# Mutating a nanobody against the putative F-box protein SKP2A

The target is putative F-box protein SKP2A from Mesangiospermae, possibly a single domain of it: MNSLVQSLAPKFTKLQVLSLRQDRPQLEDIAVETVATLCHDLRDLDLSKSFRLTDCSLYSLANGCPRLTKLNISGCSAFSDSALAYLTSYCRNLKSLNLCGCVRAATDRALQAIAYNCSQLQTLNLGWCEDISDNGVTSLASGCPDLRALDLCGCVLITGFDFDDVAEALLLEDVFALTLV

The starting nanobody is: QVKLEESGGGLVQAGGSLRLSCAASERLDNFYPTAWFRQAPGAEREFVAVIGNRRGSTYYADSVKGRFTISRDNAKVTVYLQMNNLKREDTAVYFCAVSTRKLGWRRARAYDYWGQGTQVTVSS

The two are predicted to dock like this:
């Protein structure tokens, strides 16, 4: 997989949509770095289940792909919240972000960074990110006026919200059902 | 279409207090949050404080927390900003705004209706 990505990226420098899904992903940082240095028009990127990727991949994407609007890093368990915050400071056009299972990256601190940097966000998946609390979600709600889909399945620390308009906006049965799982 | 008019601005010494008022041309029940923003010369509009429609819950920028208090009258046609212990950094034009959106209350673009602003100047 890594060698194939490195050989093909120079041939597709105008690429906007890339999906790198495998049953047993072997994708490593060098492949993501190669894509990020050559494919600057990238809008949609799917790296799901690529558990070998480290913060280096996020730094490369931040510097090389600021036009990203859709990013799926679900199941990429090695990313930190600091690297995610760095990414959001450059990829400010994100509309869809999937962080399902990213327990180290998806923290209240990272949600604060998303809220400050990604004002166009419409969809955020935080499933199984058990460290997310009411404070993190309130921060997110304060900065993302276009947010319309929020997955909190398995976010056991969510109990309620201090600001009444947040509670009304997020009084979806899915939010309360997710907190009981 | 709601009209908003700010008043209560002026010149005050550092450490002093001012109370700003925002009068609405209709009841604020049909709007979600009401907020105060401020703009210093050459800067972007900065969030100051917000009060929610239903329970009157409040949220403040870190720079004003503990010094400023947002409140609303019983008729829900006037919103206030009580500003205590004023600092030179608080000098700005202060705007009130109302939103038809539930989310993004820190963002100026989330607000649909704005007043013309009132000047607050804090001297040494």
């Amino acid at each position: 997989m890594n060698s194939l990505v490195q050989s093909l990226a120079p041939k597709f420098t105008k690429l906007q949509v890339l999906s790198l899904r495998q049953d047993r992903p072997q994708l490593e940082d060098i492949a993501v770095e190669t894509v990020a240095t050559l494919c600057h028009d990238l809008r949609d990127l799917d790296l799901s289940k690529s558990f070998r990727l480290t913060d280096c991949s996020l730094y490369s994407l931040a510097n090389g792909c600021p036009r990203l609007t859709k990013l799926n890093i679900s199941g990429c368990s090695a990313f930190s919240d600091s690297a995610l915050a760095y990414l959001t400071s450059y990829c400010r056009n994100l509309k869809s972000l999937n962080l399902c299972g990213c327990v180290r990256a998806a923290t209240d601190r990272a949600l604060q960074a998303i809220a400050y940097n990604c004002s166009q966000l419409q969809t955020l998946n935080l499933g199984w990110c058990e460290d997310i609390s009411d404070n993190g979600v309130t921060s997110l709600a304060s900065g993302c006026p276009d947010l319309r889909a929020l997955d909190l399945c398995g976010c056991v620390l969510i109990t309620g919200f201090d600001f009444d308009d947040v509670a009304e906006a997020l009084l979806l049965e899915d939010v309360f059902a997710l907190t009981l799982v | 279409q709601v009209k908003l008019e700010e008043s209560g601005g002026g010149l005050v010494q550092a450490g002093g207090s001012l109370r700003l008022s925002c009068a609405a041309s209709e009841r604020l029940d049909n709007f979600y949050p009401t907020a105060w923003f401020r703009q210093a010369p050459g800067a972007e509009r900065e969030f100051v404080a917000v009060i929610g429609n239903r329970r009157g819950s409040t949220y403040y920028a870190d720079s004003v927390k503990g010094r400023f208090t947002i409140s609303r009258d019983n008729a829900k046609v006037t919103v206030y900003l009580q500003m205590n212990n004023l600092k030179r950094e608080d000098t700005a034009v202060y705007f009130c705004a109302v939103s038809t959106r539930k989310l993004g209350w820190r963002r100026a673009r989330a607000y649909d209706y704005w007043g013309q602003g009132t000047q607050v100047t804090v001297s040494s």

The nanobody's CDR3 lies across target helices and loops around Ala115–Ser119 and Thr138–Leu147, while CDR2 meets a largely acidic stretch from Phe163 to Glu168. Numbering runs sequentially along each chain, with no antibody scheme. All structures and outcomes here are computed predictions, not measurements.

## 1. Arg101Phe

Arg101Phe ranks lower than the starting design. This CDR3 arginine rests on target Pro145 and forms a salt bridge with Asp146. A phenyl ring could cover the proline but cannot pair with the carboxylate, a likely cost, although the variant cannot be placed reliably on the target.

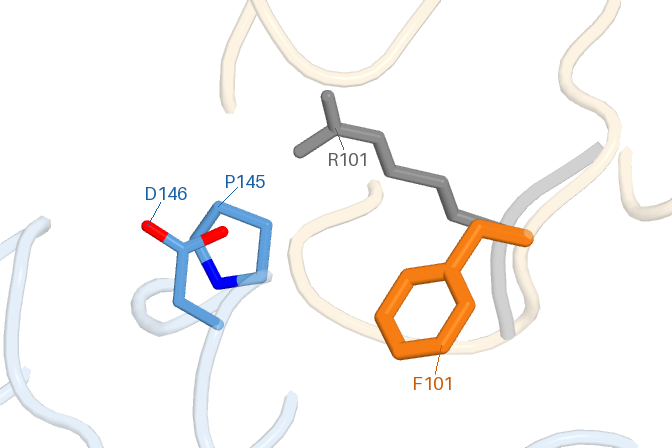
Arg101Phe overlaid on the earlier pose by target Pro145 and Asp146, with the old side chain gray, the new one orange and target residues blue. Only one of the repeated predictions is pictured each time, with dashes for its possible hydrogen bonds; the discussion ignores those that don't recur across predictions.

## 2. Ser57Asn, Arg106Asn and Arg107Tyr

Together, Ser57Asn, Arg106Asn and Arg107Tyr lower the ranking. Originally, binder Ser57 touches target Phe163, Arg106 pairs backbones with Ser142, and Arg107 hydrogen-bonds to the backbone of Ala115, Tyr116 and Gly143. Tyrosine could hardly reproduce that last network, but the new pose is uncertain and any of the mutations could contribute.

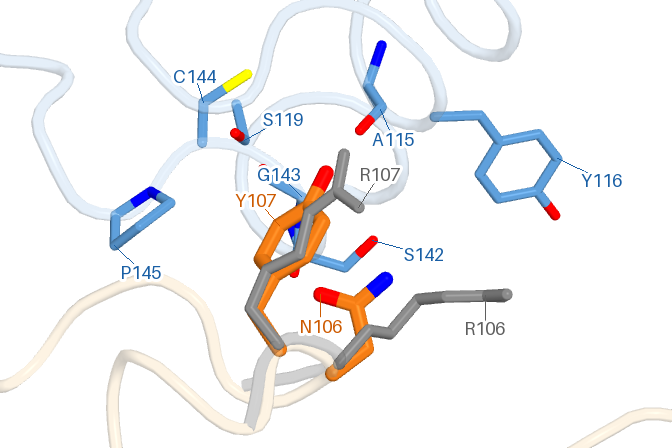
Arg107Tyr and Arg106Asn on the earlier pose, near target Ala115, Tyr116, Ser142 and Gly143.

## 3. Pro33Ala, Leu103Ile and Trp105Phe

The variant combining Pro33Ala, Leu103Ile and Trp105Phe ranks below the start. Pro33 in CDR1 only grazes the target, whereas binder Leu103 nestles among Ala141, Pro145, Leu147 and Ala169, and Trp105 covers Thr138, Ala141, Ser142, Phe163 and Val166. No dependable pose emerges. Both CDR3 replacements stay hydrophobic, so shape may matter, though the effects cannot be separated.

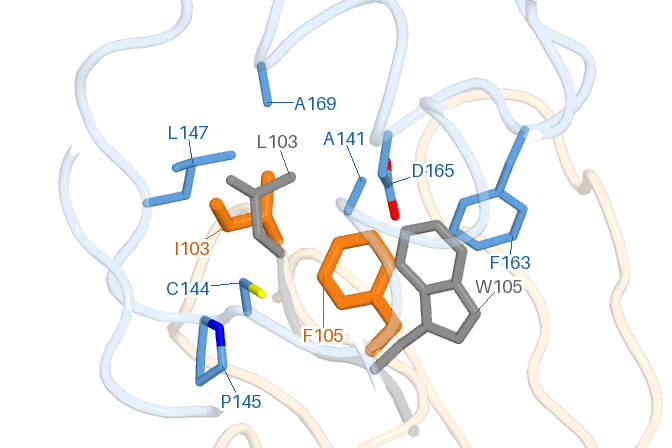
Leu103Ile and Trp105Phe on the earlier pose, with target Ala141, Pro145, Leu147 and Phe163.

## 4. Gly104Ala

With Gly104Ala the design ranks lower, so the start remains the running best. This CDR3 glycine makes a main-chain hydrogen bond with target Ala141. The alanine's contacts are unresolved, but where backbones approach so closely, even a methyl group may crowd the fit or disfavor the loop's conformation.

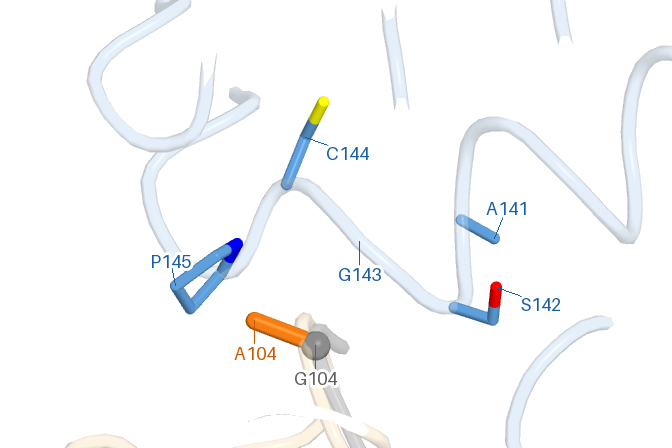
Gly104Ala on the earlier pose, beside target Ala141 through Pro145.

## 5. Gly52Tyr

Gly52Tyr ranks higher and becomes the running best. The CDR2 glycine hardly reaches target Phe163–Asp165, while tyrosine lies against Asp165. Binder Arg55 now touches that aspartate too, and Ser57 hydrogen-bonds to it. In exchange, Arg55 loses its backbone bond to target Asp164, and Leu103 its contact with Ala169. The ring plausibly fills a gap and settles CDR2 around Asp165.

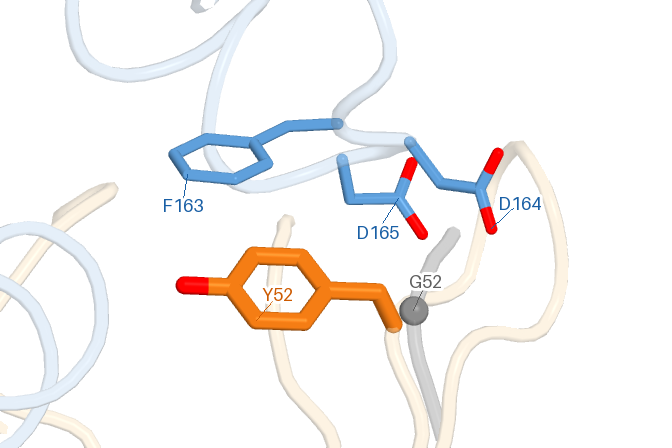
Gly52Tyr with target Phe163, Asp164 and Asp165.

## 6. Lys102Tyr, Leu103Trp and Gly104Pro

Combining Lys102Tyr, Leu103Trp and Gly104Pro sends the ranking far lower. In the running best, binder Lys102 forms a salt bridge with target Glu173, Leu103 fits against Ala141, Pro145, Leu170 and Glu173, and Gly104 bonds to Ala141. The variant, which has no trustworthy pose, removes a charge, adds bulk and eliminates a backbone NH. Any of these could do the damage.

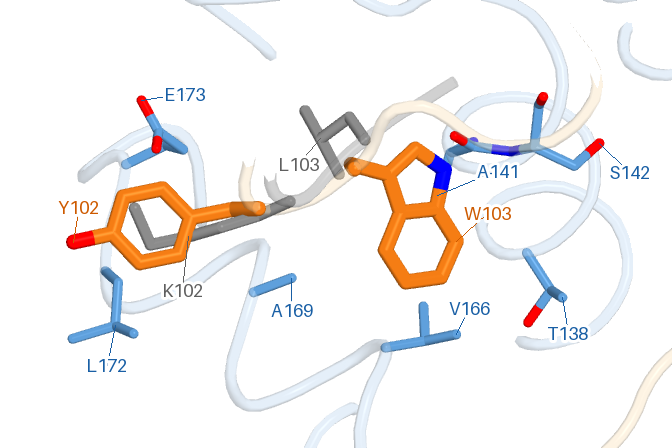
Leu103Trp and Lys102Tyr on the earlier pose, near target Ala141, Ala169, Leu172 and Glu173.

## 7. Arg106Met

Arg106Met lifts the ranking and is carried forward with Tyr52. Methionine keeps the arginine's backbone bond and packing with target Ser142 and also reaches Tyr116 and Gly143. Binder Leu103 regains target Ala169, while CDR2 gives up some contacts with Phe163 and Asp165. An uncharged side chain may suit this neutral patch better than a guanidinium group.

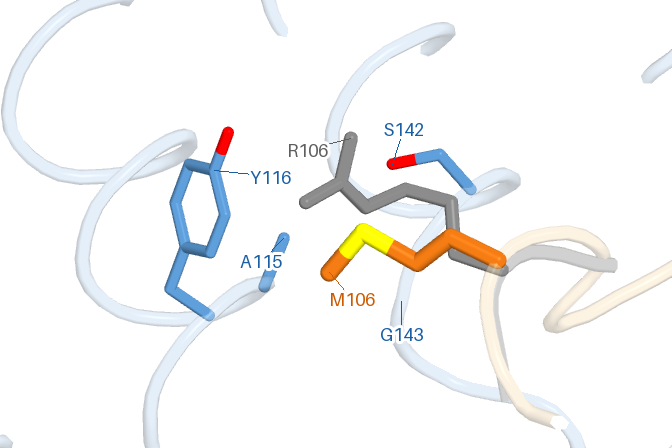
Arg106Met with target Ala115, Tyr116, Ser142 and Gly143.

## 8. Gly104Asp

Gly104Asp ranks far below the running best. The glycine's main-chain bond to target Ala141 is again at stake, and the variant's placement is unclear. Aspartate probably brings the same steric problem as alanine, plus a charge that is costly to strip of water beside the target backbone.

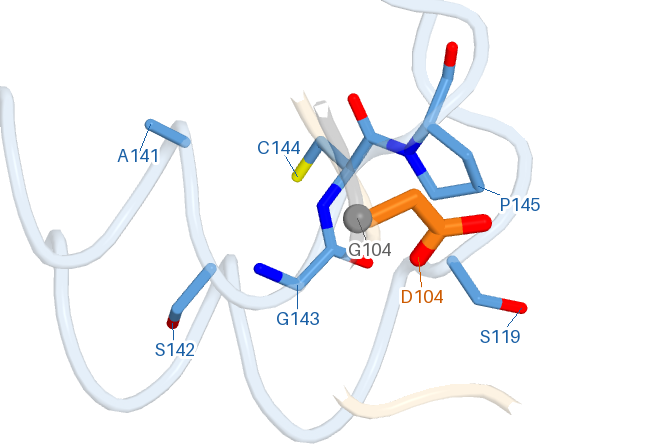
Gly104Asp on the earlier pose, near target Ser119 and Ala141 through Pro145.

## 9. Asn53Arg

Asn53Arg leaves the ranking about the same and is not kept. The CDR2 asparagine touches and hydrogen-bonds to target Asp165, whereas arginine merely brushes Glu168. Elsewhere, binder Tyr59 gains contact with target Thr138, and Arg101 a salt bridge with Asp146. Either these gains offset the loss, or the asparagine's bond contributes little.

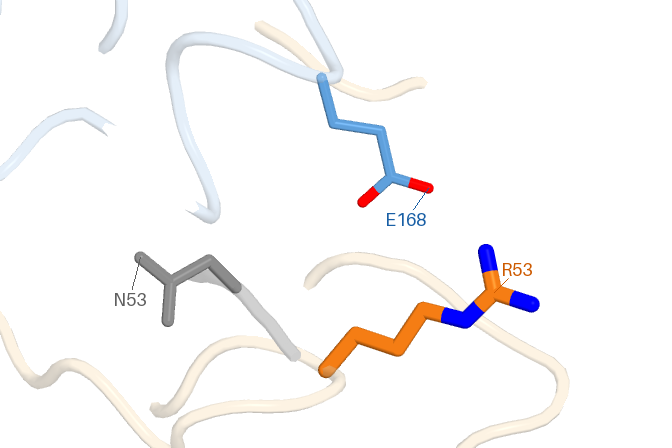
Asn53Arg near target Glu168, with the old binder overlaid on the new pose.

## 10. Asn30Ser, Pro33Met and Ala108Glu

Asn30Ser, Pro33Met and Ala108Glu jointly rank higher, and all three enter the running best. Neither the two CDR1 positions nor position 108 in CDR3 contacts the target consistently, before or after. Binder Arg55 gains packing and a backbone bond with target Asp165, plus a salt bridge with Glu168, while Leu103 loses Leu147. The loops may shift indirectly, but the contacts do not reveal which mutation helps.

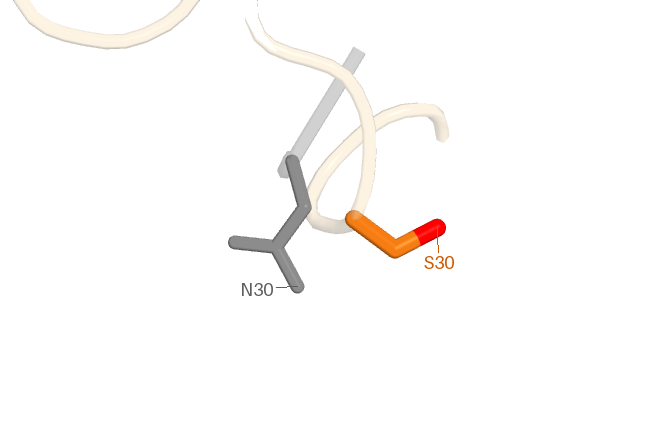
Asn30Ser, with the old binder overlaid on the new pose and no target residue near enough to draw.

## 11. Trp105Ser

Trp105Ser ranks far lower. The binder's tryptophan spans target Thr138, Ala141, Ser142 and Val166, and its backbone bonds to that of Ser142. Serine could make the same backbone bond, yet the variant finds no convincing pose. The broad indole surface, bridging two parts of the target, is probably what is missed.

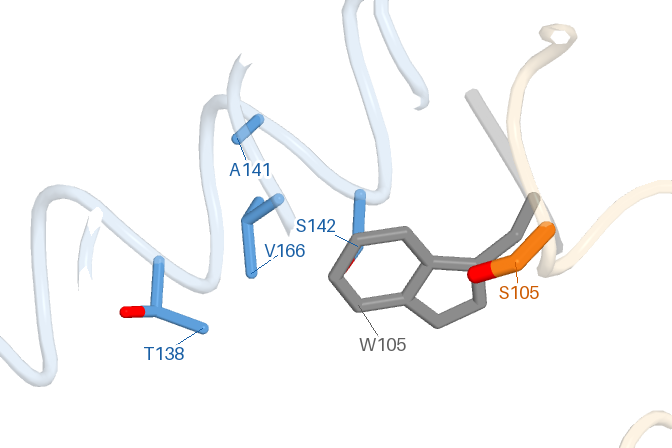
Trp105Ser with target Thr138, Ala141, Ser142 and Val166.

## 12. Gly104Ser

The ranking falls steeply with Gly104Ser. Whether the bond to target Ala141 survives is unknown, since the complex is poorly defined. Serine is small and neutral, so charge cannot be the whole problem here. Alanine, aspartate and serine all rank lower, suggesting a need for glycine's minimal size or backbone freedom.

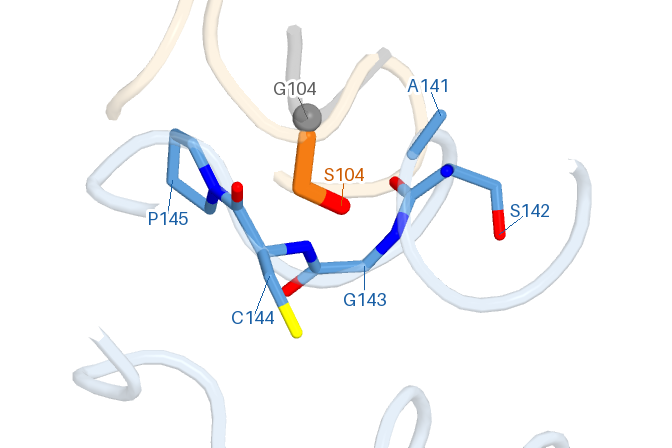
Gly104Ser on the earlier pose, beside target Ala141 through Pro145.

## 13. Arg107Thr

Arg107Thr puts the design far below the running best. The arginine lies along target Ser119, Gly143 and Pro145 and hydrogen-bonds to the backbone of Ala115, Tyr116 and Gly143. Carbonyls near helix ends are natural partners for guanidinium. Threonine is presumably too short to replace it, though its own contacts cannot be assigned.

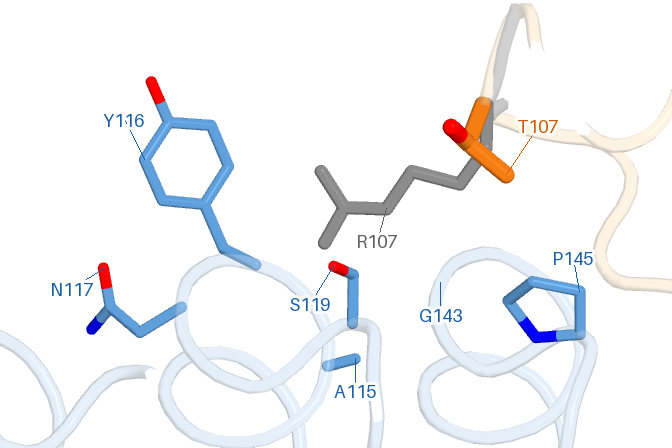
Arg107Thr on the earlier pose, with target Ala115, Tyr116, Ser119, Gly143 and Pro145.

## 14. Met106Thr

Met106Thr ranks about level, and methionine stays. Threonine loses the contacts with target Tyr116 and Gly143, but keeps those with Ser142 and adds a hydrogen bond to its backbone. Binder Lys102 gains packing against target Glu173 as Arg101 leaves Pro145. Methionine's reach thus seems dispensable: the new bond may compensate, or the earlier benefit may come mostly from removing arginine.

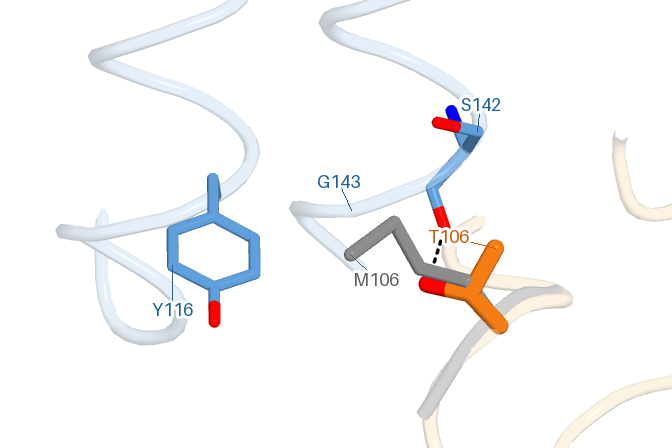
Met106Thr with target Tyr116, Ser142 and Gly143.

## 15. Ser57Asp

Ser57Asp makes little difference to the ranking and is not adopted. Aspartate retains the serine's packing and backbone-mediated bonds with target Asp165, but loses the side-chain-to-side-chain bond and puts negative charge near Asp164 and Asp165. One would expect repulsion to hurt; perhaps the retained contacts matter more.

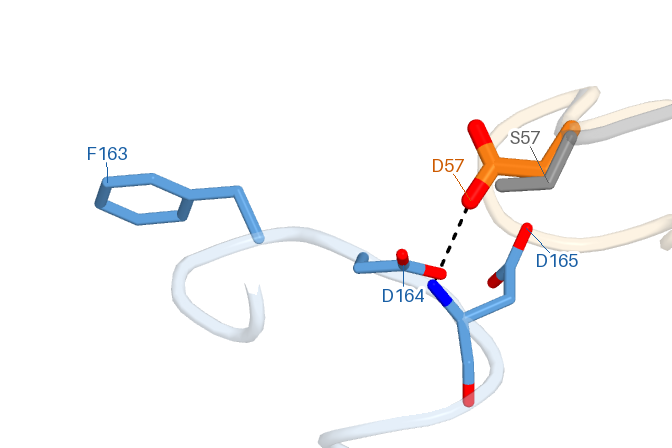
Ser57Asp with target Phe163, Asp164 and Asp165.

## The final design and what the target wants

The overall best is variant 10, which carries Asn30Ser, Pro33Met, Gly52Tyr, Arg106Met and Ala108Glu. It ranks far higher than the start, and its interface is predicted with confidence.

Its sequence is: QVKLEESGGGLVQAGGSLRLSCAASERLDSFYMTAWFRQAPGAEREFVAVIYNRRGSTYYADSVKGRFTISRDNAKVTVYLQMNNLKREDTAVYFCAVSTRKLGWMRERAYDYWGQGTQVTVSS

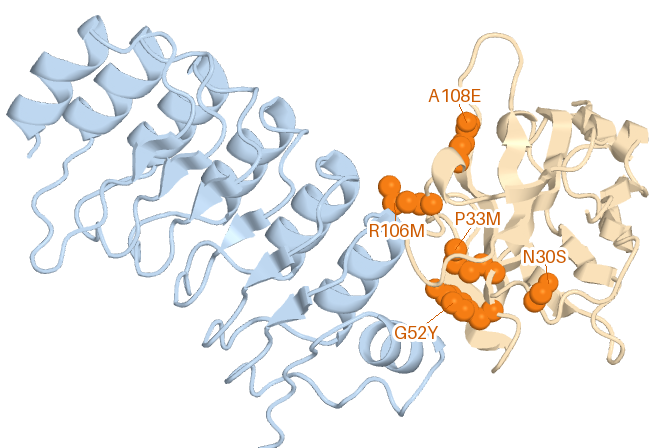
The final complex, with the target pale blue, the binder pale orange and side chains that differ from the start as orange spheres.

The predictions favor a CDR3 whose backbone pairs with target Ala141 and Ser142. The clearest preferences are glycine at 104, tryptophan at 105 to span Thr138 and Val166, and arginine at 107 to bond to the target backbone. At 106, methionine ranks above arginine, and threonine does about as well as methionine. Arginine is preferred to phenylalanine at 101, beside target Asp146. Binder Lys102 and Leu103 supply a salt bridge and hydrophobic packing, though they are tested only in combinations.

In CDR2, the predictions favor tyrosine at 52 against target Asp165, with binder Arg54 and Arg55 pairing with Glu168, while positions 53 and 57 tolerate the single mutations tried. The changes to avoid are adding a side chain at 104, shrinking the aromatic surface at 105 and removing the guanidinium at 107.